Fitting a minibinder to a MaoC-like domain

The surface this binder covers on its target, a MaoC-like domain-containing protein from the Terrabacteria group, is a beta strand and the loops around it. The strand offers backbone hydrogen bonds, and beside it lie valine, proline and phenylalanine side chains, mixed with the long, positively charged arms of arginine and lysine.

The target sequence: MLDKYFDELTIGDVFPGTRGRTVTEADLAMFSAVSGDWSPLHNDAAFAASGPFGTRVAHGLLLVSMMTGMAPISAQAVVALYGFEKVRFVKPVLLGDTITYTSKIAALEPKGDGRGLADVEFQICNQHNVVCVAGTIKLLLHKTPRS

The starting minibinder, 94 residues long: SDWVVLLSYYDEDTGNFYVSLENEETGDFVVAVITAKGILWAAVEEGESDIAFFWDDAEKVSFSDLPPEVADIIDELLADLEENKGVPRSSFNN

Co-folded model of the target and the binder:
């Protein structure tokens, strides 16, 4: 998990996937309410049943938010979620699917002032280990405090 | 071609065939699902987007509506699917 200070990381470090999280009707409804995205793809069972996916699908940003919530990100180490790079939604995640994620340190850039920028490549997979989302999350991290 | 296949996946539960492509030269990205009833697809052209959301805005098209290079790659992948998995090309009459 990403609970390390910047200077404790090495390019190529792999963080194993966490426990899965199932996408539920409650997740879709609550994210639609928070985001304002009431597309029938996420919220209308009858519409989605007649569509190409056979059921409702998760919002792309819901999946990214669930991934960042499943990661044990240390409040001591993480300064900020700095940004994203090349996030691609390559296959829909369906209502009832269980997602997991994996990640790897792809780049490390010292920033000075006791901080560094980590590029973390990630994949979100469904219960069949099919990649659904791939991209890079950029985290601004503290260096280990000096004594 | 400069197009690289990022995903080629047949979902037995739905009968859908999922394809994702990236052009290594331009950075263009394509996502498609080929179904018995048609093709749902979307593209980001002329460079990269940091985050791309395709499925809400995907366009329903027929096979003949796809860009020729993309259509050729998808046709080859469907032929491979039939040869390797026995899924008839006619399952995807578009």
């Amino acid at each position: 998990m990403l609970d390390k200070y910047f200077d404790e990381l090495t390019i190529g470090d792999v963080f194993p996937g966490t426990r899965g999280r199932t996408v539920t009707e409650a997740d879709l409804a609550m994210f639609s309410a928070v985001s304002g995205d009431w597309s029938p793809l996420h919220n209308d069972a009858a519409f989605a049943a007649s569509g190409p996916f056979g059921t409702r699908v998760a919002h792309g940003l819901l999946l990214v938010s669930m991934m960042t919530g499943m990661a044990p990100i240390s409040a001591q180490a993480v300064v900020a979620l700095y940004g994203f790079e090349k996030v691609r939604f390559v296959k829909p995640v369906l209502l009832g699917d269980t997602i997991t994620y994996t990640s790897k340190i792809a780049a490390l850039e010292p920033k000075g002032d006791g901080r560094g920028l980590a590029d973390v490549e990630f994949q979100i997979c469904n219960q069949h280990n099919v990649v659904c989302v791939a991209g890079t999350i950029k985290l601004l991290l503290h260096k280990t405090p000096r004594s | 071609s400069d197009w690289v296949v990022l995903l080629s996946y047949y979902d037995e539960d739905t009968g859908n065939f999922y394809v994702s492509l990236e052009n290594e030269e331009t950075g263009d990205f394509v996502v498609a699902v080929i179904t018995a009833k048609g093709i749902l697809w979307a593209a980001v052209e002329e460079g990269e987007s940091d985050i791309a959301f395709f499925w809400d805005d995907a366009e329903k098209v027929s096979f003949s509506d796809l860009p020729p290079e993309v259509a050729d790659i998808i046709d080859e992948l469907l032929a491979d699917l039939e040869e390797n998995k026995g899924v008839p090309r006619s399952s995807f009459n578009n």

The binder's sheet lays Leu7, Tyr9, Tyr18, Ser20 and Phe29 over the target's stretch from Arg88 to Pro92. A binder loop, from Ser49 to Trp55, follows the target strand and hydrogen bonds to its backbone. All structures and binding outcomes here come from computational prediction, and none has been measured. Each mutant is compared with the parent sequence, meaning the best design up to that point.

Applied together to the parent sequence, Leu7 to Ala, Phe29 to His and Phe53 to Met are predicted to disfavor binding. In the parent, binder Leu7 rests on target Val90, binder Phe29 covers target Arg88 and Val90, and binder Phe53 meets target Gly60, Leu61 and Phe89. The mutant cannot be placed reliably on the target. Weaker hydrophobic packing is a plausible cause, though no single mutation can be blamed.

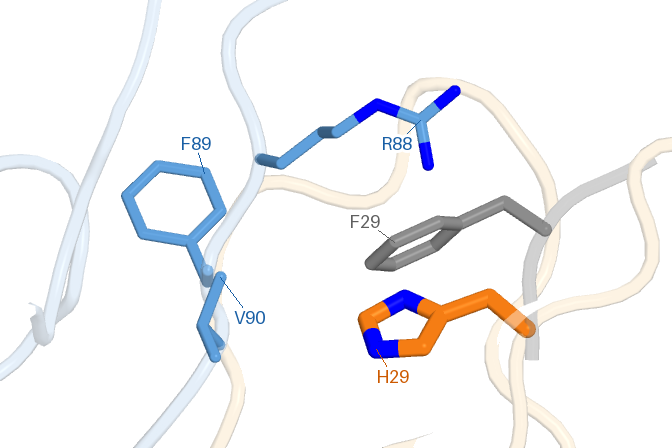
Binder Phe29 to His, with the old side chain in gray, the new one in orange, and target Arg88, Phe89 and Val90 in blue. The close-ups each come from a single predicted structure, whose polar contacts are dashed; the text goes by what most predictions agree on, which may be fewer bonds.

The binder with Leu7 to Trp is a weaker predicted hit than the parent sequence. Leucine touches target Val90, whereas the tryptophan mutant has no dependable bound position. Both side chains are hydrophobic, so the trouble may be too little room for the indole ring.

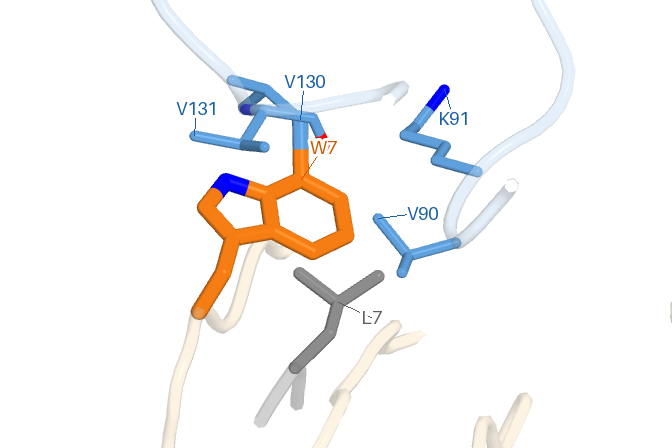
Binder Leu7 to Trp, beside target Val90, Lys91, Val130 and Val131.

With Ile34 to Leu included, the binder is expected to track the parent sequence closely. Neither side chain at this third-strand position keeps contact with the target. Hydrogen bonds from binder Ser49 to target Arg88 and from binder Asp50 to target Lys86 drop out at no evident cost. The parent keeps isoleucine.

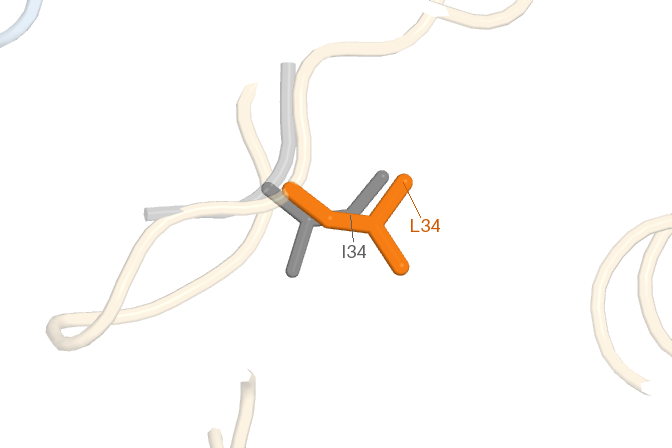
Binder Ile34 to Leu, with no target residue near enough to draw.

For the mutant combining Tyr9 to Glu, Ser62 to Asp and Asp75 to Leu, the computed result is a large gain in binding over the parent sequence. On the first strand, Tyr9 touches target Lys91 and Val130, while glutamate retains only Val130. Binder positions 62, in a loop, and 75, in the helix, have no lasting target contact before or after. Elsewhere, binder Leu6 gains target Arg88 and Val90, binder Leu7 gains target Lys91, and binder Phe29 lets go of target Val90. The sheet may be settling differently, and an acid may suit the lysine nearby, but the credit belongs to the group. All three mutations are carried forward.

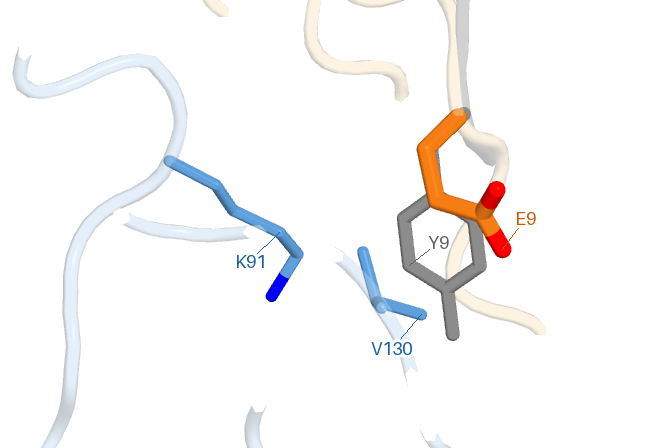
Binder Tyr9 to Glu, beside target Lys91 and Val130.

Applied to this new parent, Leu7 to Val strongly disfavors binding in the prediction. Valine still touches target Val90 but no longer reaches Lys91. Binder Leu6 also loses target Arg88 and Val90, and the salt bridge from binder Glu22 to that arginine breaks, although binder Phe54 now touches it. A shorter side chain, branched close to the backbone, seems to unsettle its neighbors too.

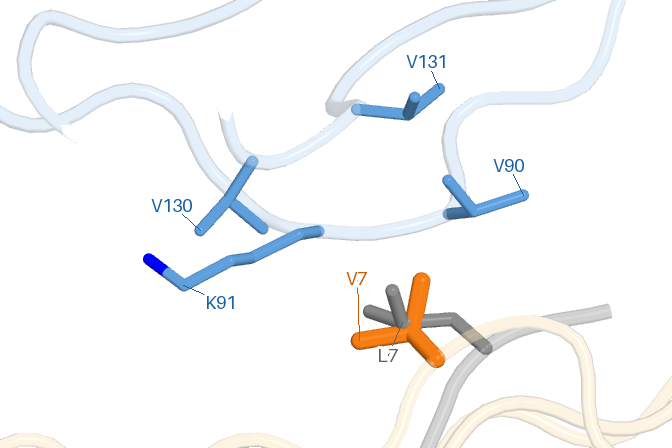
Binder Leu7 to Val, with target Val90, Lys91, Val130 and Val131.

The binder with Asn23 to Asp is a stronger predicted hit than the parent sequence. Neither residue at this second-strand position steadily touches the target, so the contacts do not explain the gain. Extra negative charge might complement target Arg88 and Lys91 from a distance. Asp23 joins the parent.

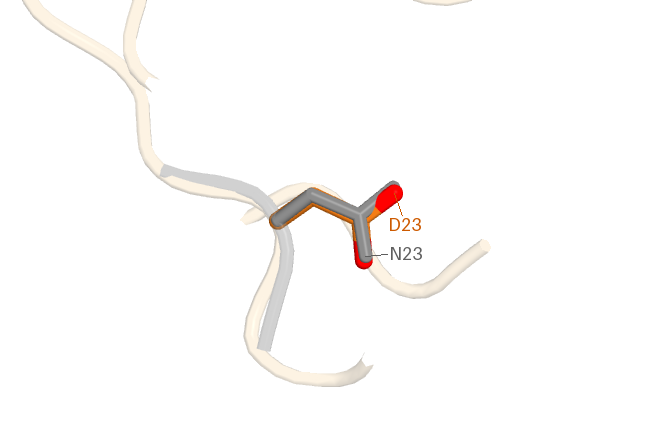
Binder Asn23 to Asp, with no target residue within drawing range.

As long as Trp55 to Val is included, the binder is expected to fall far short of the parent sequence. From the binder loop, tryptophan spreads across target Phe53, Phe89, Val90, Lys91 and Pro92, and hydrogen bonds to the Phe89 backbone. With valine, no trustworthy complex emerges. It probably cannot fill the same space, and its side chain has no hydrogen bond donor.

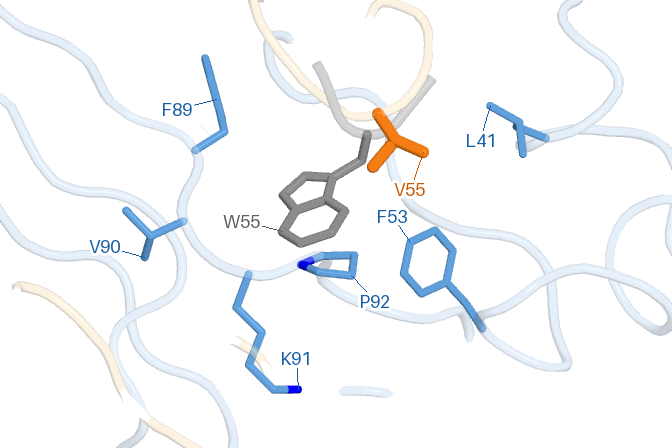
Binder Trp55 to Val, among target Leu41, Phe53, Phe89, Val90, Lys91 and Pro92.

When Thr35 to Met, Asp50 to Ile and Trp55 to Met are examined together, the result is a large predicted loss relative to the parent sequence. In the parent, binder Thr35 leans on target Pro52, and binder Asp50 pairs its backbone with target Lys86 and Val87. The mutant's placement is uncertain. Losing the broad ring of Trp55 could suffice, as the valine mutant suggests, but the other mutations may contribute.

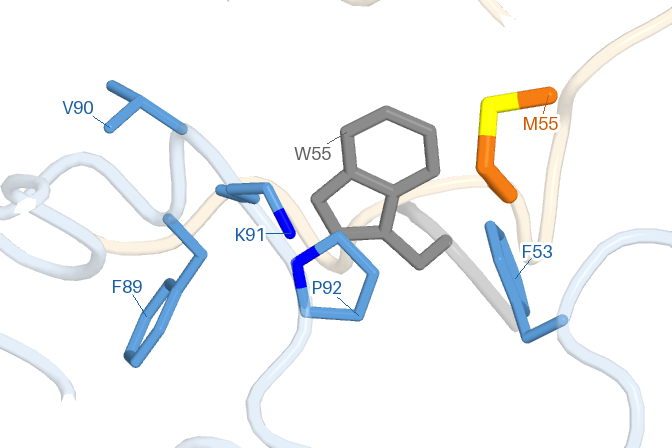
Binder Trp55 to Met, with target Phe53, Phe89, Val90, Lys91 and Pro92.

Introduced into the parent sequence, Tyr18 to Ile, Ile51 to Trp and Arg89 to Lys heavily disfavor modelled binding. Binder Tyr18 normally lies against target Phe53, Lys91 and Pro92, and binder Ile51 against target Val87 and Phe89, while binder Arg89 has no regular partner on the target. No convincing bound arrangement is found. Removing one ring and crowding in another could both hurt, but their effects cannot be separated.

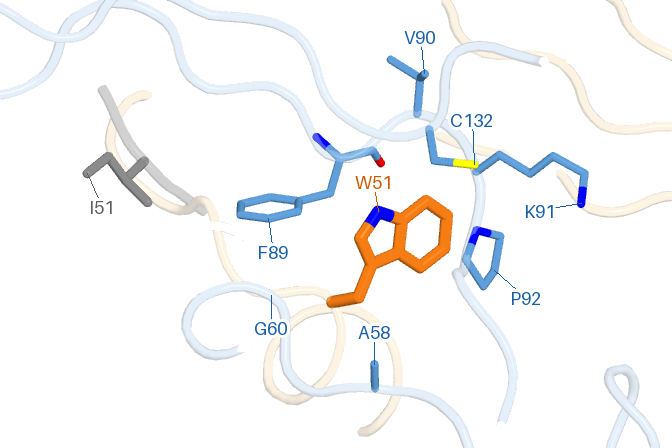
Binder Ile51 to Trp, laid onto the parent's pose, near target Ala58, Gly60, Phe89 to Pro92, and Cys132.

The binder with Tyr18 to Phe is a far weaker predicted hit than the parent sequence. The ring still meets target Phe53, Lys91 and Pro92. Binder Leu6 loses target Arg88 and binder Asp11 stops packing against target Lys91, while binder Ala52 gains a backbone hydrogen bond with target Val87 and contact with Arg88. The tyrosine hydroxyl appears to matter, perhaps by organizing its polar surroundings, but these shifts do not clearly explain so large a loss.

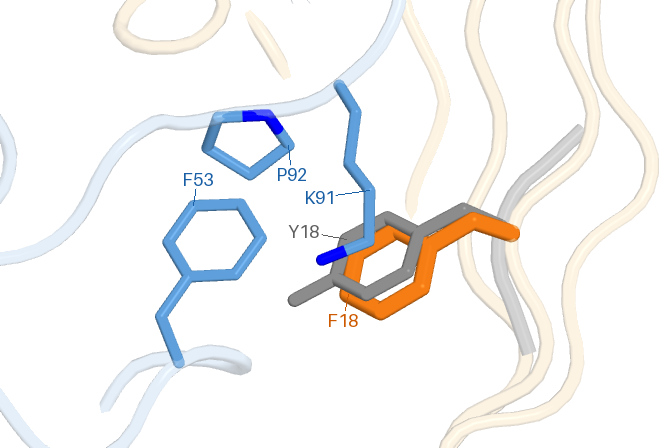
Binder Tyr18 to Phe, beside target Phe53, Lys91 and Pro92.

With Phe54 to Ile included, the binder is expected to outbind the parent sequence. Neither side chain holds a target contact, but in the same binder loop Ala52 gains a backbone hydrogen bond with target Val87 and contact with Arg88. Isoleucine may help the loop lie along the target strand. The same contacts appear with Tyr18 to Phe, however, so they do not guarantee a gain. Ile54 is carried forward.

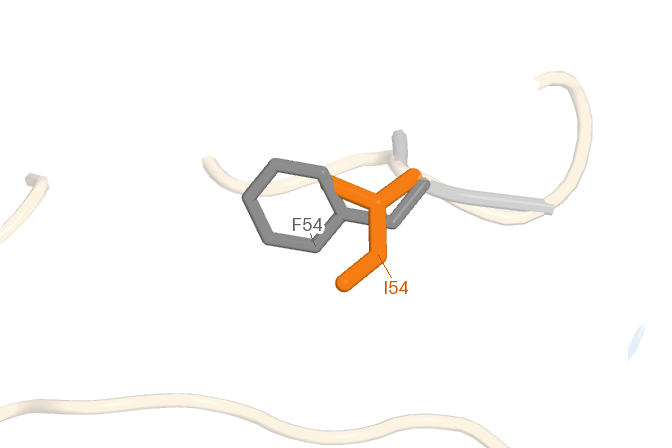
Binder Phe54 to Ile, with no target residue close enough to show.

For Leu7 to Asn, the computed result is a large loss of binding relative to the parent sequence. Like valine, asparagine keeps target Val90 and gives up Lys91. Hydrogen bonds from binder Asp13 to target His128 and from binder Ser20 to the target Val90 backbone also disappear. Asparagine is roughly leucine's shape, which suggests that this position needs hydrophobic character as well as fit.

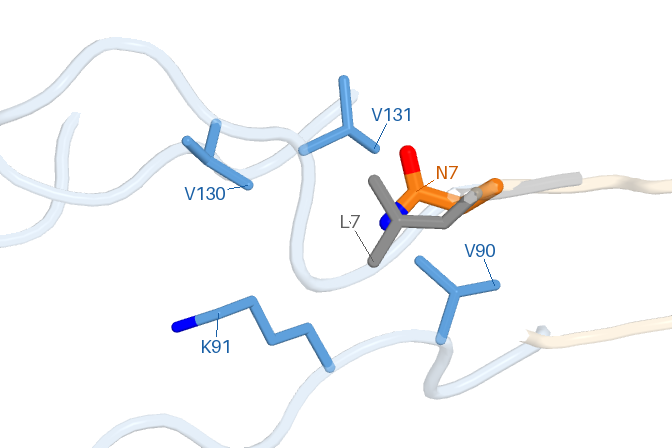
Binder Leu7 to Asn, near target Val90, Lys91, Val130 and Val131.

Applied to the parent sequence, Ile51 to Tyr is predicted to be binding-neutral. In this parent, the loop isoleucine touches target Phe84 and Val87. Tyrosine touches target Leu61, Val87 and Phe89 and hydrogen bonds to the Leu61 backbone, while binder Asp50 picks up target Glu85. The new contacts may simply offset the cost of leaving Phe84 and housing a larger, more polar group. Ile51 stays.

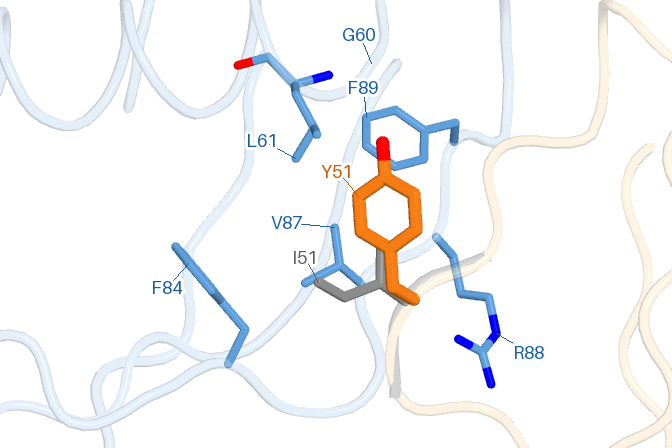
Binder Ile51 to Tyr, among target Gly60, Leu61, Phe84, Val87, Arg88 and Phe89.

The binder with Phe29 to Met is a weaker modelled hit than the parent sequence. Either side chain reaches target Arg88 from the third strand. Binder Phe53 gains target Leu61, but binder Ala52 loses its hydrogen bond with target Val87 and its contact with Arg88. A flat ring may steady the arginine, and the loop beside it, better than a flexible chain does.

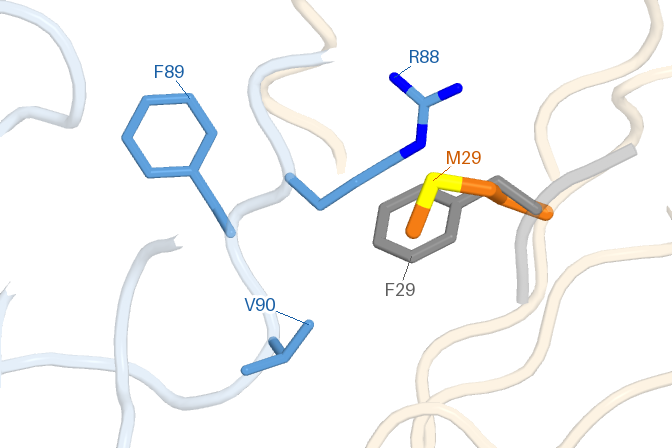
Binder Phe29 to Met, beside target Arg88, Phe89 and Val90.

As long as Tyr18 to Gln, Ala52 to Leu and Trp55 to Phe are included, the binder is expected to underperform the parent sequence by a wide margin. In the parent, binder Tyr18 and Trp55 share target Phe53, Lys91 and Pro92, and binder Ala52 pairs with the backbone of target Val87 and Phe89. Where the mutant sits is unresolved. The loss fits the earlier sensitivity at binder positions 18 and 55, but leaves the effect of Leu52 unknown.

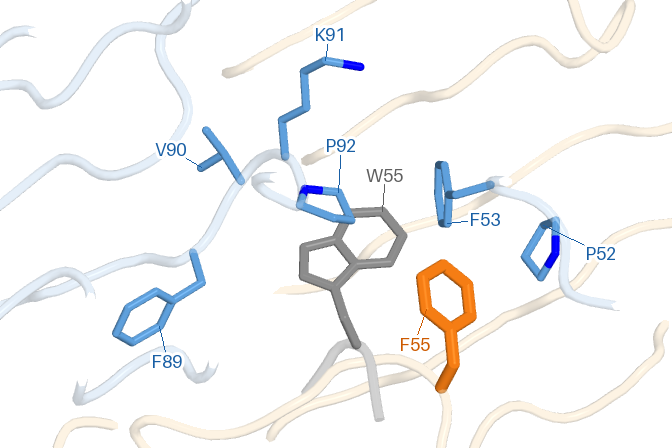
Binder Trp55 to Phe, with target Pro52, Phe53, Phe89, Val90, Lys91 and Pro92.

The best design overall carries Tyr9 to Glu, Asn23 to Asp, Phe54 to Ile, Ser62 to Asp and Asp75 to Leu. Its interface is confidently modelled, and it is predicted to bind far better than the starting design.

Its sequence: SDWVVLLSEYDEDTGNFYVSLEDEETGDFVVAVITAKGILWAAVEEGESDIAFIWDDAEKVDFSDLPPEVADIILELLADLEENKGVPRSSFNN

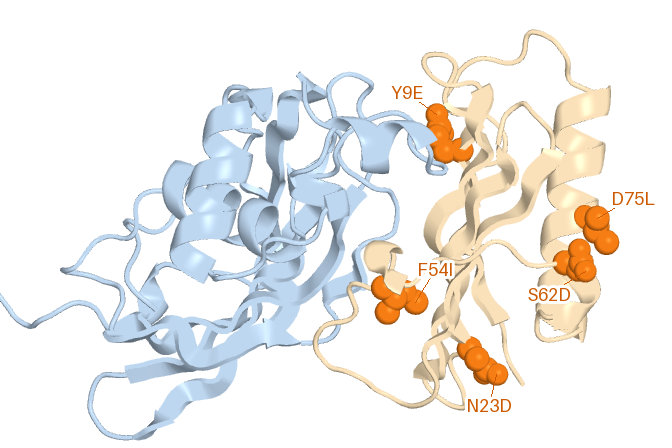
The whole final complex, with the target in pale blue, the binder in pale orange and the side chains that differ from the start as orange spheres.

Against this target, the predictions favor aromatic cover for target Phe53 and the stretch from Phe89 to Pro92, supplied by tryptophan at binder position 55 and tyrosine, hydroxyl included, at 18. They favor leucine at binder position 7 against target Val90 and Lys91, and phenylalanine at binder position 29 against target Arg88. Binder Asp50 and Ala52 pair with the target strand through their backbones, and position 51 between them accepts isoleucine or tyrosine. Binder Asp11 and Glu22 supply salt bridges to target Lys91 and Arg88, respectively.

The changes to avoid are shrinking binder Trp55, trimming Tyr18, swapping the Phe29 ring for a flexible chain, and making Leu7 smaller, bulkier or polar. The predictions favor keeping these residues and adjusting their surroundings, mostly at positions with no steady target contact of their own.